# Minibinder design against ferredoxin:thioredoxin reductase

The target is ferredoxin:thioredoxin reductase from Spirochaetota.

Target sequence: MTDRTEEQTNQFIRKVAEKRGWVPNPDAAFVESLAEGLTVNVNRYGYYLCPCRDGEGNRSDDTDIVCPCAYAAQDIREYGQCFCGLFLSPEKGRDNPEVAQIPERRYRQS

Starting binder: MEKIEEKLIEKLAPNQLLRLVREKGYKGLEKPEIEVDENGDLIIYNTILYEDGSEYFMVVNVDVDEEDYEEVKRLYERFVNELKEILEKV

Co-folded model of the target and the binder:
Amino acid sequence: MTDRTEEQTNQFIRKVAEKRGWVPNPDAAFVESLAEGLTVNVNRYGYYLCPCRDGEGNRSDDTDIVCPCAYAAQDIREYGQCFCGLFLSPEKGRDNPEVAQIPERRYRQS
Amino acid sequence: MEKIEEKLIEKLAPNQLLRLVREKGYKGLEKPEIEVDENGDLIIYNTILYEDGSEYFMVVNVDVDEEDYEEVKRLYERFVNELKEILEKV
């Protein structure tokens, strides 16, 4: 149980983006804020729980909102950004990198 | 003894993945890609394809010692085939 550093989280973000063909948000301060939240979460829960959502605190019930979340690919295709705005399509990163709130795609049934 | 296999199963077939497959319909699962990061951790990339044309790009970090890398890789590759069978039945 070794605590992760924010630098390790930044490496994870870059690897994920490269692997999937996304780009991290070019706003460095914004990415740092999200990376800080991801780092807190991985050290608290053992996984990179989305910093923009509330989790149950166990992997089985939080899996779909472990970064990158289950909705990221579809949101990036449709809106150019994932829910938190951490990952962008290459086109949006180049042409219009400002992020906005997008509709939550996560399950809504009670 | 707790096995690497049990750790992988918990990460690969969790409640929320099964829920999403039930809702969207399973279409396919891309072959896993496995990397070693700069910290010595295995990173596993897996893409679940849904019938509605969307996908889940799932990333799993496995904290294992270097001596277990080949065992983890072998188990995950075999488990992927079993996972495909499970998802097809959901």

Every structure and binding outcome described here is a computational prediction, not a measurement.

## Strand 4 and the two front helices

The first variant carries V59A, and its predicted binding improves on the starting design. The binder's V59, on strand 4, lies against the target's F12, V16 and P68. Alanine keeps F12 and P68 and gives up V16, while the binder's D63 gains a salt bridge with the target's R4. A smaller side chain may let the strand settle more comfortably on this hydrophobic patch. This variant becomes the current lead.

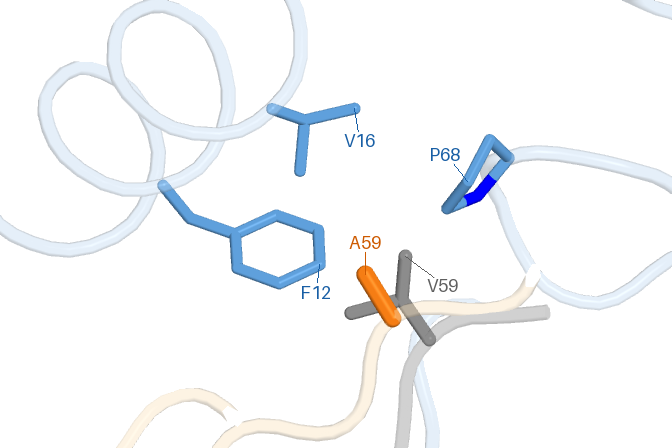
V59A beside the target's F12, V16 and P68, with the old side chain in gray, the new one in orange and target residues in blue. These views use one predicted model apiece and draw its polar contacts as dashes; the text counts only contacts that most of the models share.

With E2S, E10D and Q16F, predicted affinity drops sharply. On the binder's helix 1, position 2 has no steady contact either way, and D10 only grazes the target's R59. On helix 2, Q16 hydrogen-bonds backbone to backbone with the target's S60, rests on D61 and D64, and bonds to Y107. Phenylalanine trades all this for packing on the target's T63, and the binder's N15 loses its backbone bonds to S60. The disrupted polar network is a likely cause, though three replacements share the result.

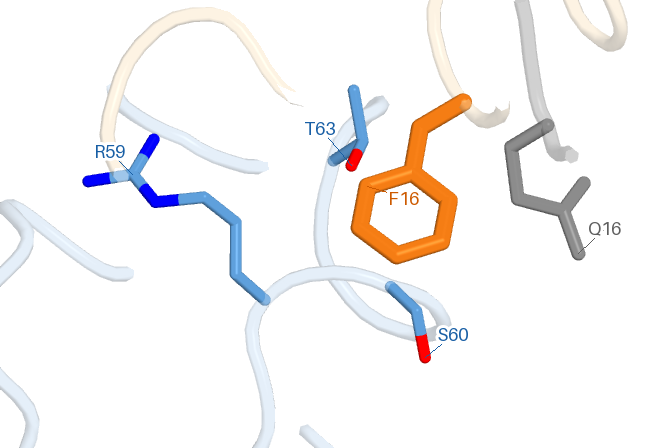
Q16F with the target's R59, S60 and T63, the old binder laid onto the new pose.

All told, the K11I, V60Q and N61I variant is predicted to bind more strongly than the current lead. The binder's K11 and V60 have no steady partners in that lead. I11, on helix 1, now packs against the target's R59, while Q60, on strand 4, hydrogen-bonds to R59 and touches V66. Next door, I61 keeps the asparagine's contact with the target's F12, exchanges R4 for Y48 and adds a backbone bond to R59.

The chemistry is plausible: a positive charge near an arginine is removed, an amide accepts a bond from it, and a hydrophobic side chain meets two aromatic rings. No replacement can be credited alone, and all three enter the current lead.

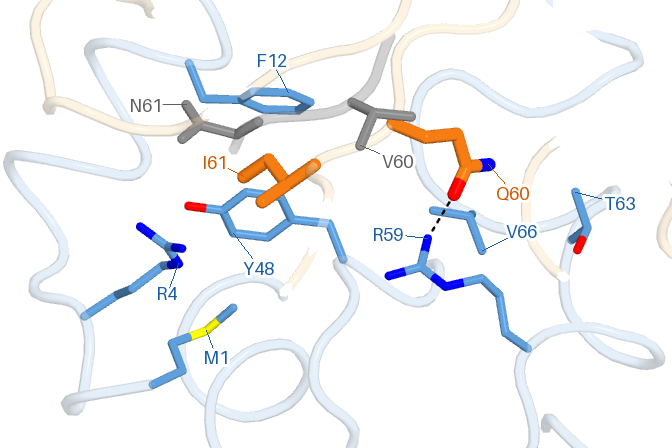
N61I and V60Q among the target's M1, R4, F12, Y48, R59, T63 and V66.

## Helix 2 and the central strands

For Q16F alone, the predicted call is weaker binding than the current lead. The binder's new ring packs on the target's T63 and D64, but the hydrogen bonds to S60, D61 and Y107 disappear. Phenylalanine has no side-chain donor or acceptor, and packing seems a poor substitute on so polar a surface. The glutamine stays.

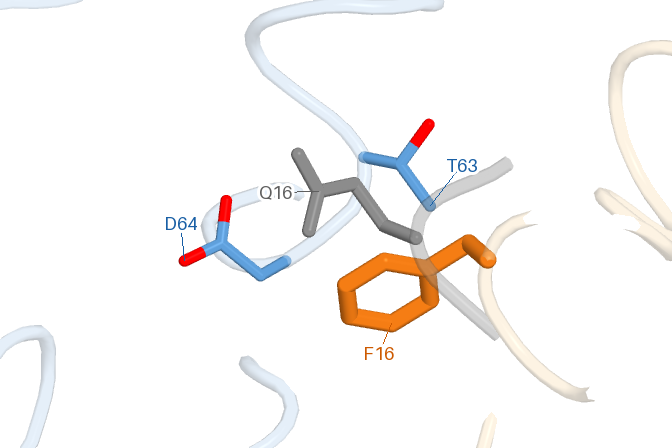
Q16F against the target's T63 and D64, the old binder laid onto the new pose.

L49K also sends predicted affinity down and is not kept. Neither leucine nor lysine at this position on the binder's strand 3 touches the target steadily. Elsewhere, the binder's E35 loses its salt bridge with the target's K15, and N39 lets go of Q8 and Q11. Any effect appears indirect, perhaps through the binder's own packing.

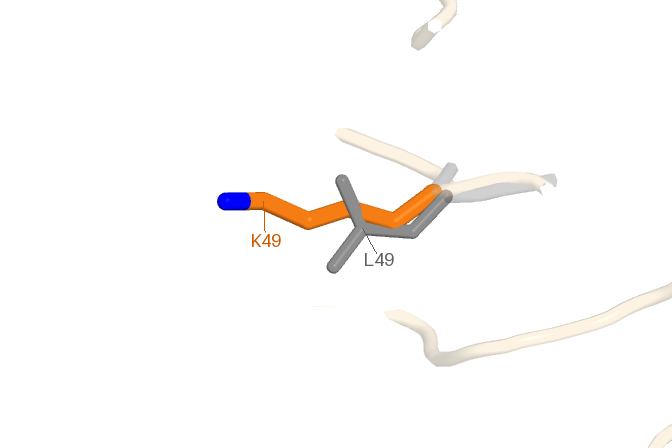
L49K, with no target residue close enough to be drawn.

The Y56E variant is expected to bind about as well as the current lead. On the binder's strand 4, Y56 hydrogen-bonds to the backbone of the target's T63 and lies on C69 and A70. Glutamate retains only A70, which suggests that the tyrosine's other contacts add little. With no gain, the lead keeps Y56.

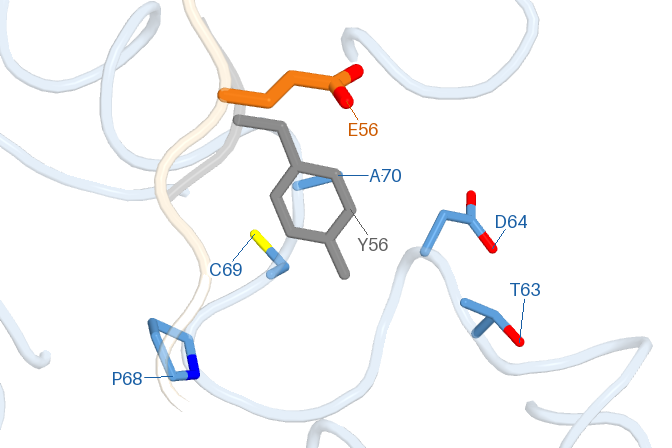
Y56E near the target's T63, D64, P68, C69 and A70.

## The surface around the target's R20

With L20T, N39Y and E55R, modelled binding is much weaker than in the current lead. On the binder's helix 2, T20 loses the faint contacts that leucine makes with the target's D64, A70 and Y71. The binder's loop residue 39 still packs on the target's Q8 and Q11 as tyrosine, but no longer bonds to the Q8 backbone. On strand 4, E55R breaks a salt bridge with the target's R20 and puts a like charge beside it. That reversal is a reasonable suspect, but it is not tested alone.

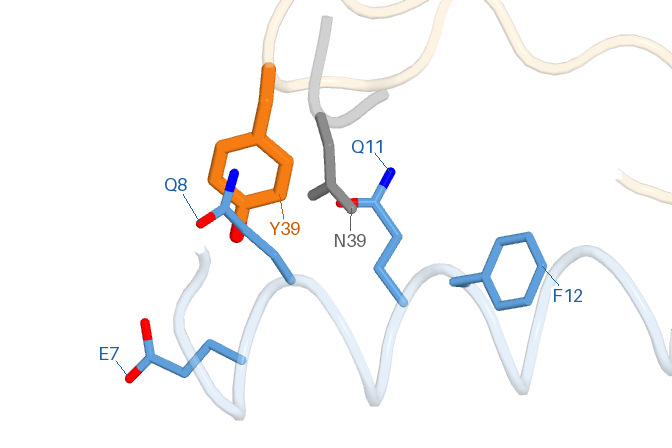
N39Y beside the target's E7, Q8, Q11 and F12.

Predicted affinity falls steeply for P14L, E55M and F57E. The binder's P14, in the loop before helix 2, sits on the target's S60 and T63, whereas leucine merely brushes S60. M55 gives up the salt bridge with the target's R20. The binder's E57 forms one of its own and still touches W22, but loses the phenylalanine's contact with P68. Moving the acid along strand 4 does not rescue this combination, possibly because the target's W22 and P68 suit an aromatic neighbor.

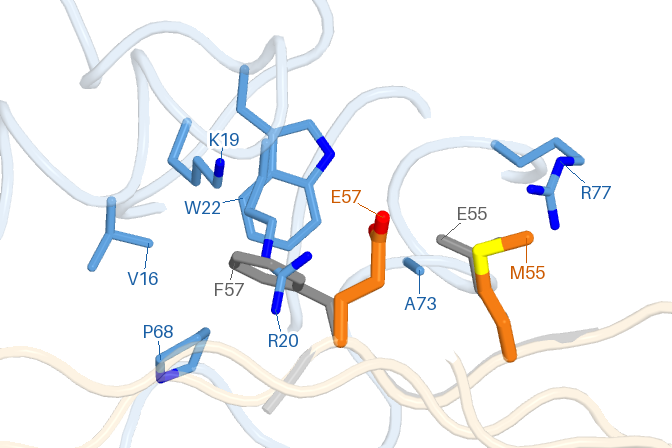
F57E and E55M with the target's V16, K19, R20, W22, P68, A73 and R77.

Taken together, E10V, R19H and F57M are predicted to bind far more weakly. The binder's V10 packs on the target's R59, which glutamate only grazes. On helix 2, R19 forms a salt bridge with the target's D64, bonds to Y71 and rests on Y107, despite the nearby positive charge of R106. The shorter, mostly neutral histidine keeps none of these. The binder's M57 holds the target's R20 and W22 but exchanges P68 for A73, and E55 loses its bridge to R20. Either site could explain the drop, and the current lead stands.

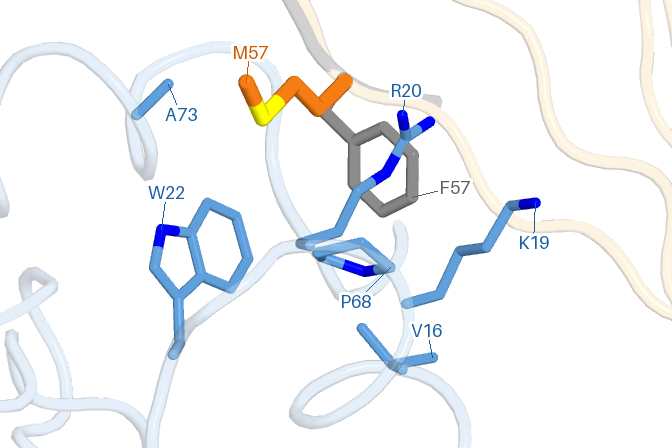
F57M among the target's V16, K19, R20, W22, P68 and A73.

## Helix 2 and the loop before it

For L17R, the predicted call is improved binding relative to the current lead. Neither side chain at this position on the binder's helix 2 makes a steady target contact. The binder's L20 regains packing on the target's Y71, while Y56 loses C69. Arginine might subtly adjust how the helix sits, but the contacts do not really explain the gain. L17R joins the current lead.

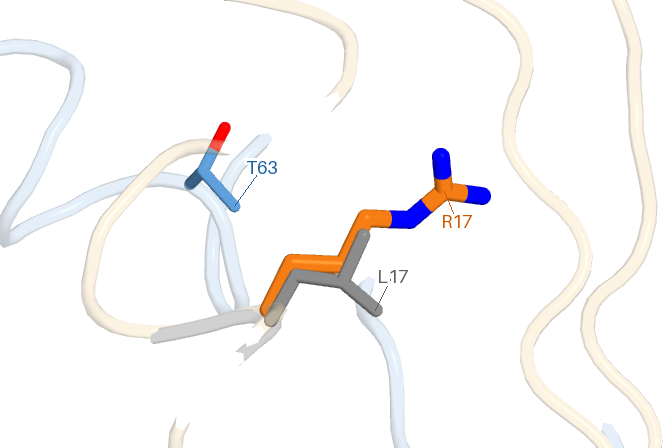
L17R near the target's T63.

P14G, Q16I and G53N bring predicted affinity down by a wide margin. The binder's G14 scarcely reaches the target's T63, I16 has no steady partner, and N15 loses its hydrogen bonds to the target's S60. On strand 4, N53 loses the backbone bond that glycine makes with the target's R77. Proline restricts a backbone and glycine frees it, so local shape may suffer at both sites, in addition to the loss of the glutamine.

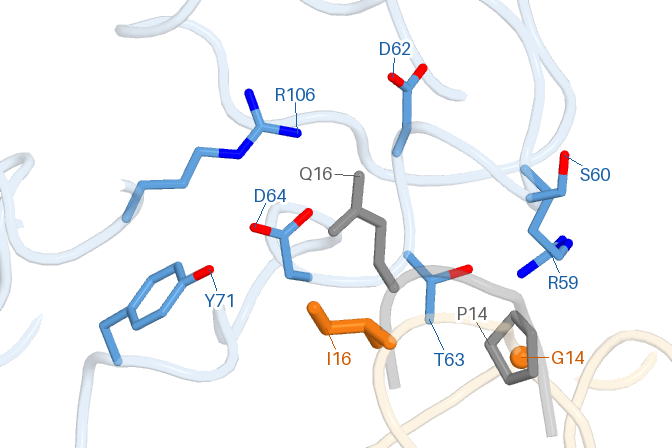
Q16I and P14G with the target's R59, S60, D62, T63, D64, Y71 and R106.

The P14D, E33A and E55L variant is likewise expected to bind much more weakly. The binder's D14 keeps the target's T63 but not S60, and N15 again loses its bonds to S60, this time with Q16 unchanged. That hints that proline helps position the start of helix 2. Two salt bridges also go, from the binder's E33 on strand 2 to the target's K19 and from E55 to R20, although L55 still packs on A73. These losses cannot be weighed separately.

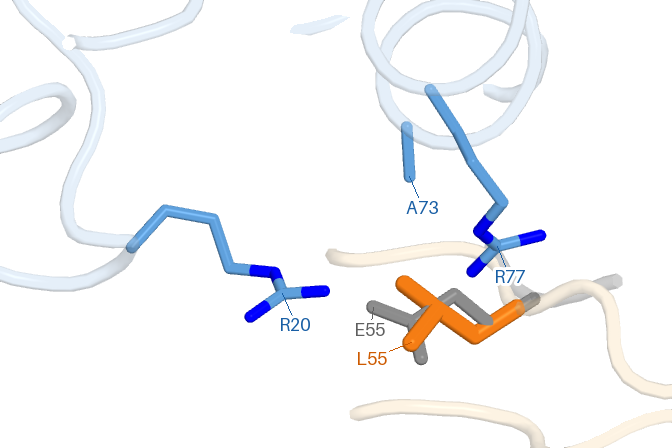
E55L beside the target's R20, A73 and R77.

Q16F, now tried alone on the lead containing R17, greatly weakens predicted binding. The binder's F16 finds no steady contact, and its neighbors suffer too: P14 leaves the target's S60, and N15 loses its backbone bonds there. As the only replacement, it suggests that Q16 helps seat this whole segment.

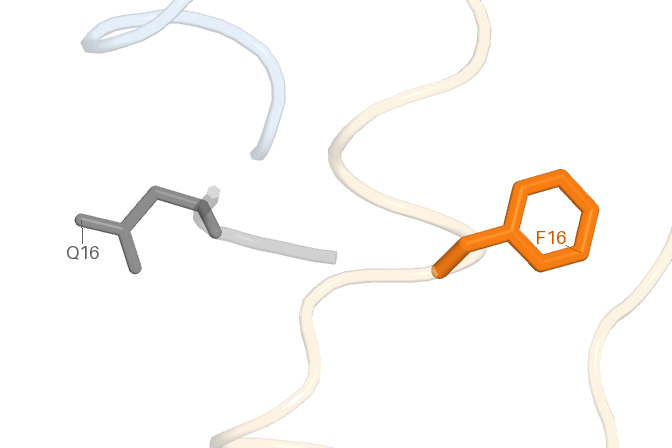
Q16F, the old binder laid onto the new pose, with no target residue close enough to be drawn.

Combining Q16F, L20Q and Y56E also lowers predicted affinity sharply. The binder's F16 is again without a partner, Q20 loses the leucine's packing on the target's Y71, and E56 keeps A70 but not the bond to T63. On helix 1, E10 and I11 come away from the target's R59. Since Q16F alone gives a large drop on this lead, the variant says little about the other two replacements.

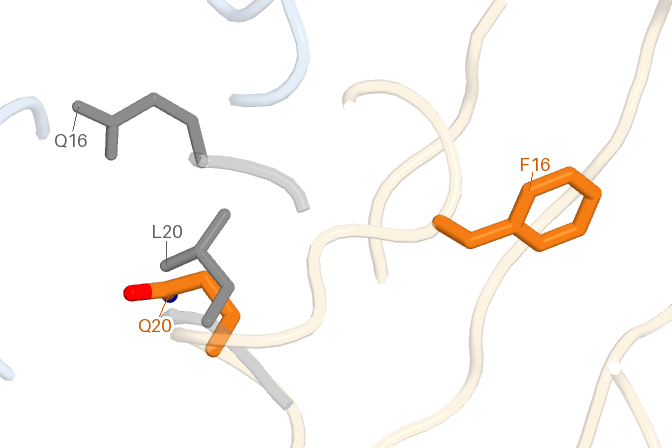
Q16F and L20Q, the old binder laid onto the new pose, with no target residue close enough to be drawn.

Overall, the P14S, Q16I and E38S variant is predicted to bind far more weakly, and its pose shifts. The binder's S14 gains a backbone bond to the target's T63, and loop residue S38 hydrogen-bonds to Q11 where glutamate only packs. However, I16 contacts nothing steadily, and the binder's N15 loses its backbone bonds to the target's S60. The new bonds apparently cannot offset this, and the current lead is unchanged.

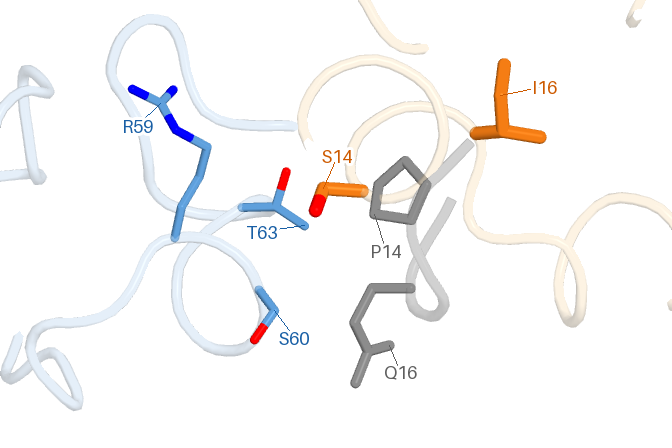
Q16I and P14S with the target's R59, S60 and T63, the old binder laid onto the new pose.

## Helix 1 and the face of helix 2

For I9L, the predicted call is weaker binding, so isoleucine stays. This position on the binder's helix 1 has no steady target contact in either form. Nevertheless, the binder's I11 comes off the target's R59 and P14 off S60 and T63, even as A13 and Q16 gain contacts nearby. Moving the side chain's branch point may alter internal packing enough to displace the helix and loop.

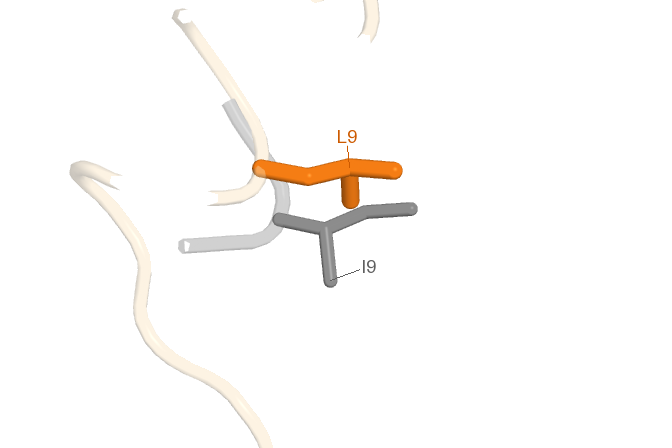
I9L, with no target residue close enough to be drawn.

With Q16K, R19V and E38Q, predicted affinity is down. The binder's K16 packs on the target's D61, T63 and D64, but lacks the glutamine's hydrogen bonds and sits near the like charge of R106. V19 loses every contact of the arginine, and Q38 only skims the target's Q11. A lysine beside these acids does not appear to make up for the lost network, and the variant is dropped.

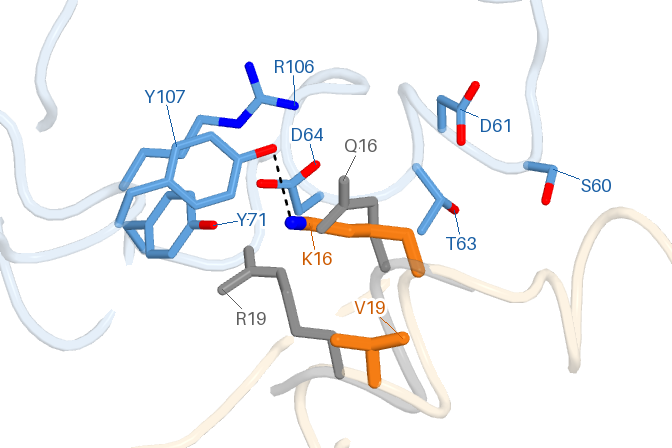
Q16K and R19V with the target's S60, D61, T63, D64, Y71, R106 and Y107.

## What the target wants

The best design carries K11I, L17R, V59A, V60Q and N61I. It is predicted to bind much better than the starting design, with a confidently modelled interface.

Final binder: MEKIEEKLIEILAPNQRLRLVREKGYKGLEKPEIEVDENGDLIIYNTILYEDGSEYFMAQIVDVDEEDYEEVKRLYERFVNELKEILEKV

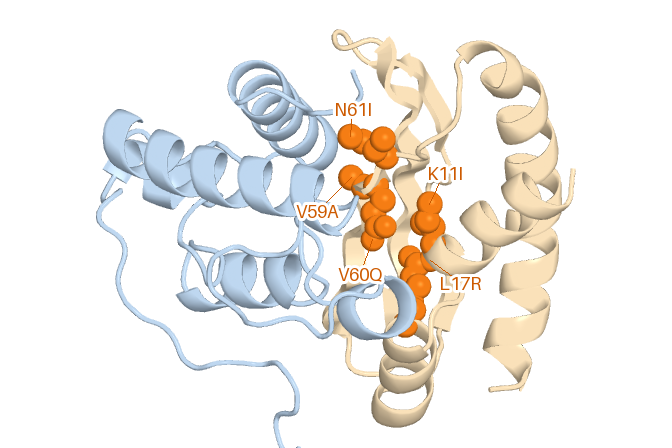
The final complex, with the target in pale blue, the binder in pale orange and side chains that differ from the start as orange spheres.

The predictions favor a polar anchor formed by the binder's P14, N15, Q16 and R19 against the target's S60, D61, T63, D64, Y71 and Y107. The evidence is firmest for glutamine at 16: phenylalanine weakens predicted binding on its own, and variants with isoleucine or lysine also fall behind. Proline at 14 and arginine at 19 look worth keeping, though they are replaced only in combinations.

Along the binder's strand 4, the predictions favor small A59 by the target's P68 and, as a group with I11, an amide at 60 for R59 and a hydrophobic residue at 61 for F12 and Y48. More tentatively, they favor aromatic F57 against the target's W22 and P68, and acids at binder positions 33 and 55 facing K19 and R20. Binder position 56 tolerates glutamate.

The changes to avoid are those that strip hydrogen bonds from the start of helix 2 or remove the acids facing the target's basic residues. Binder positions without direct contacts also deserve care, since the predictions favor arginine at 17 and disfavor both I9L and L49K.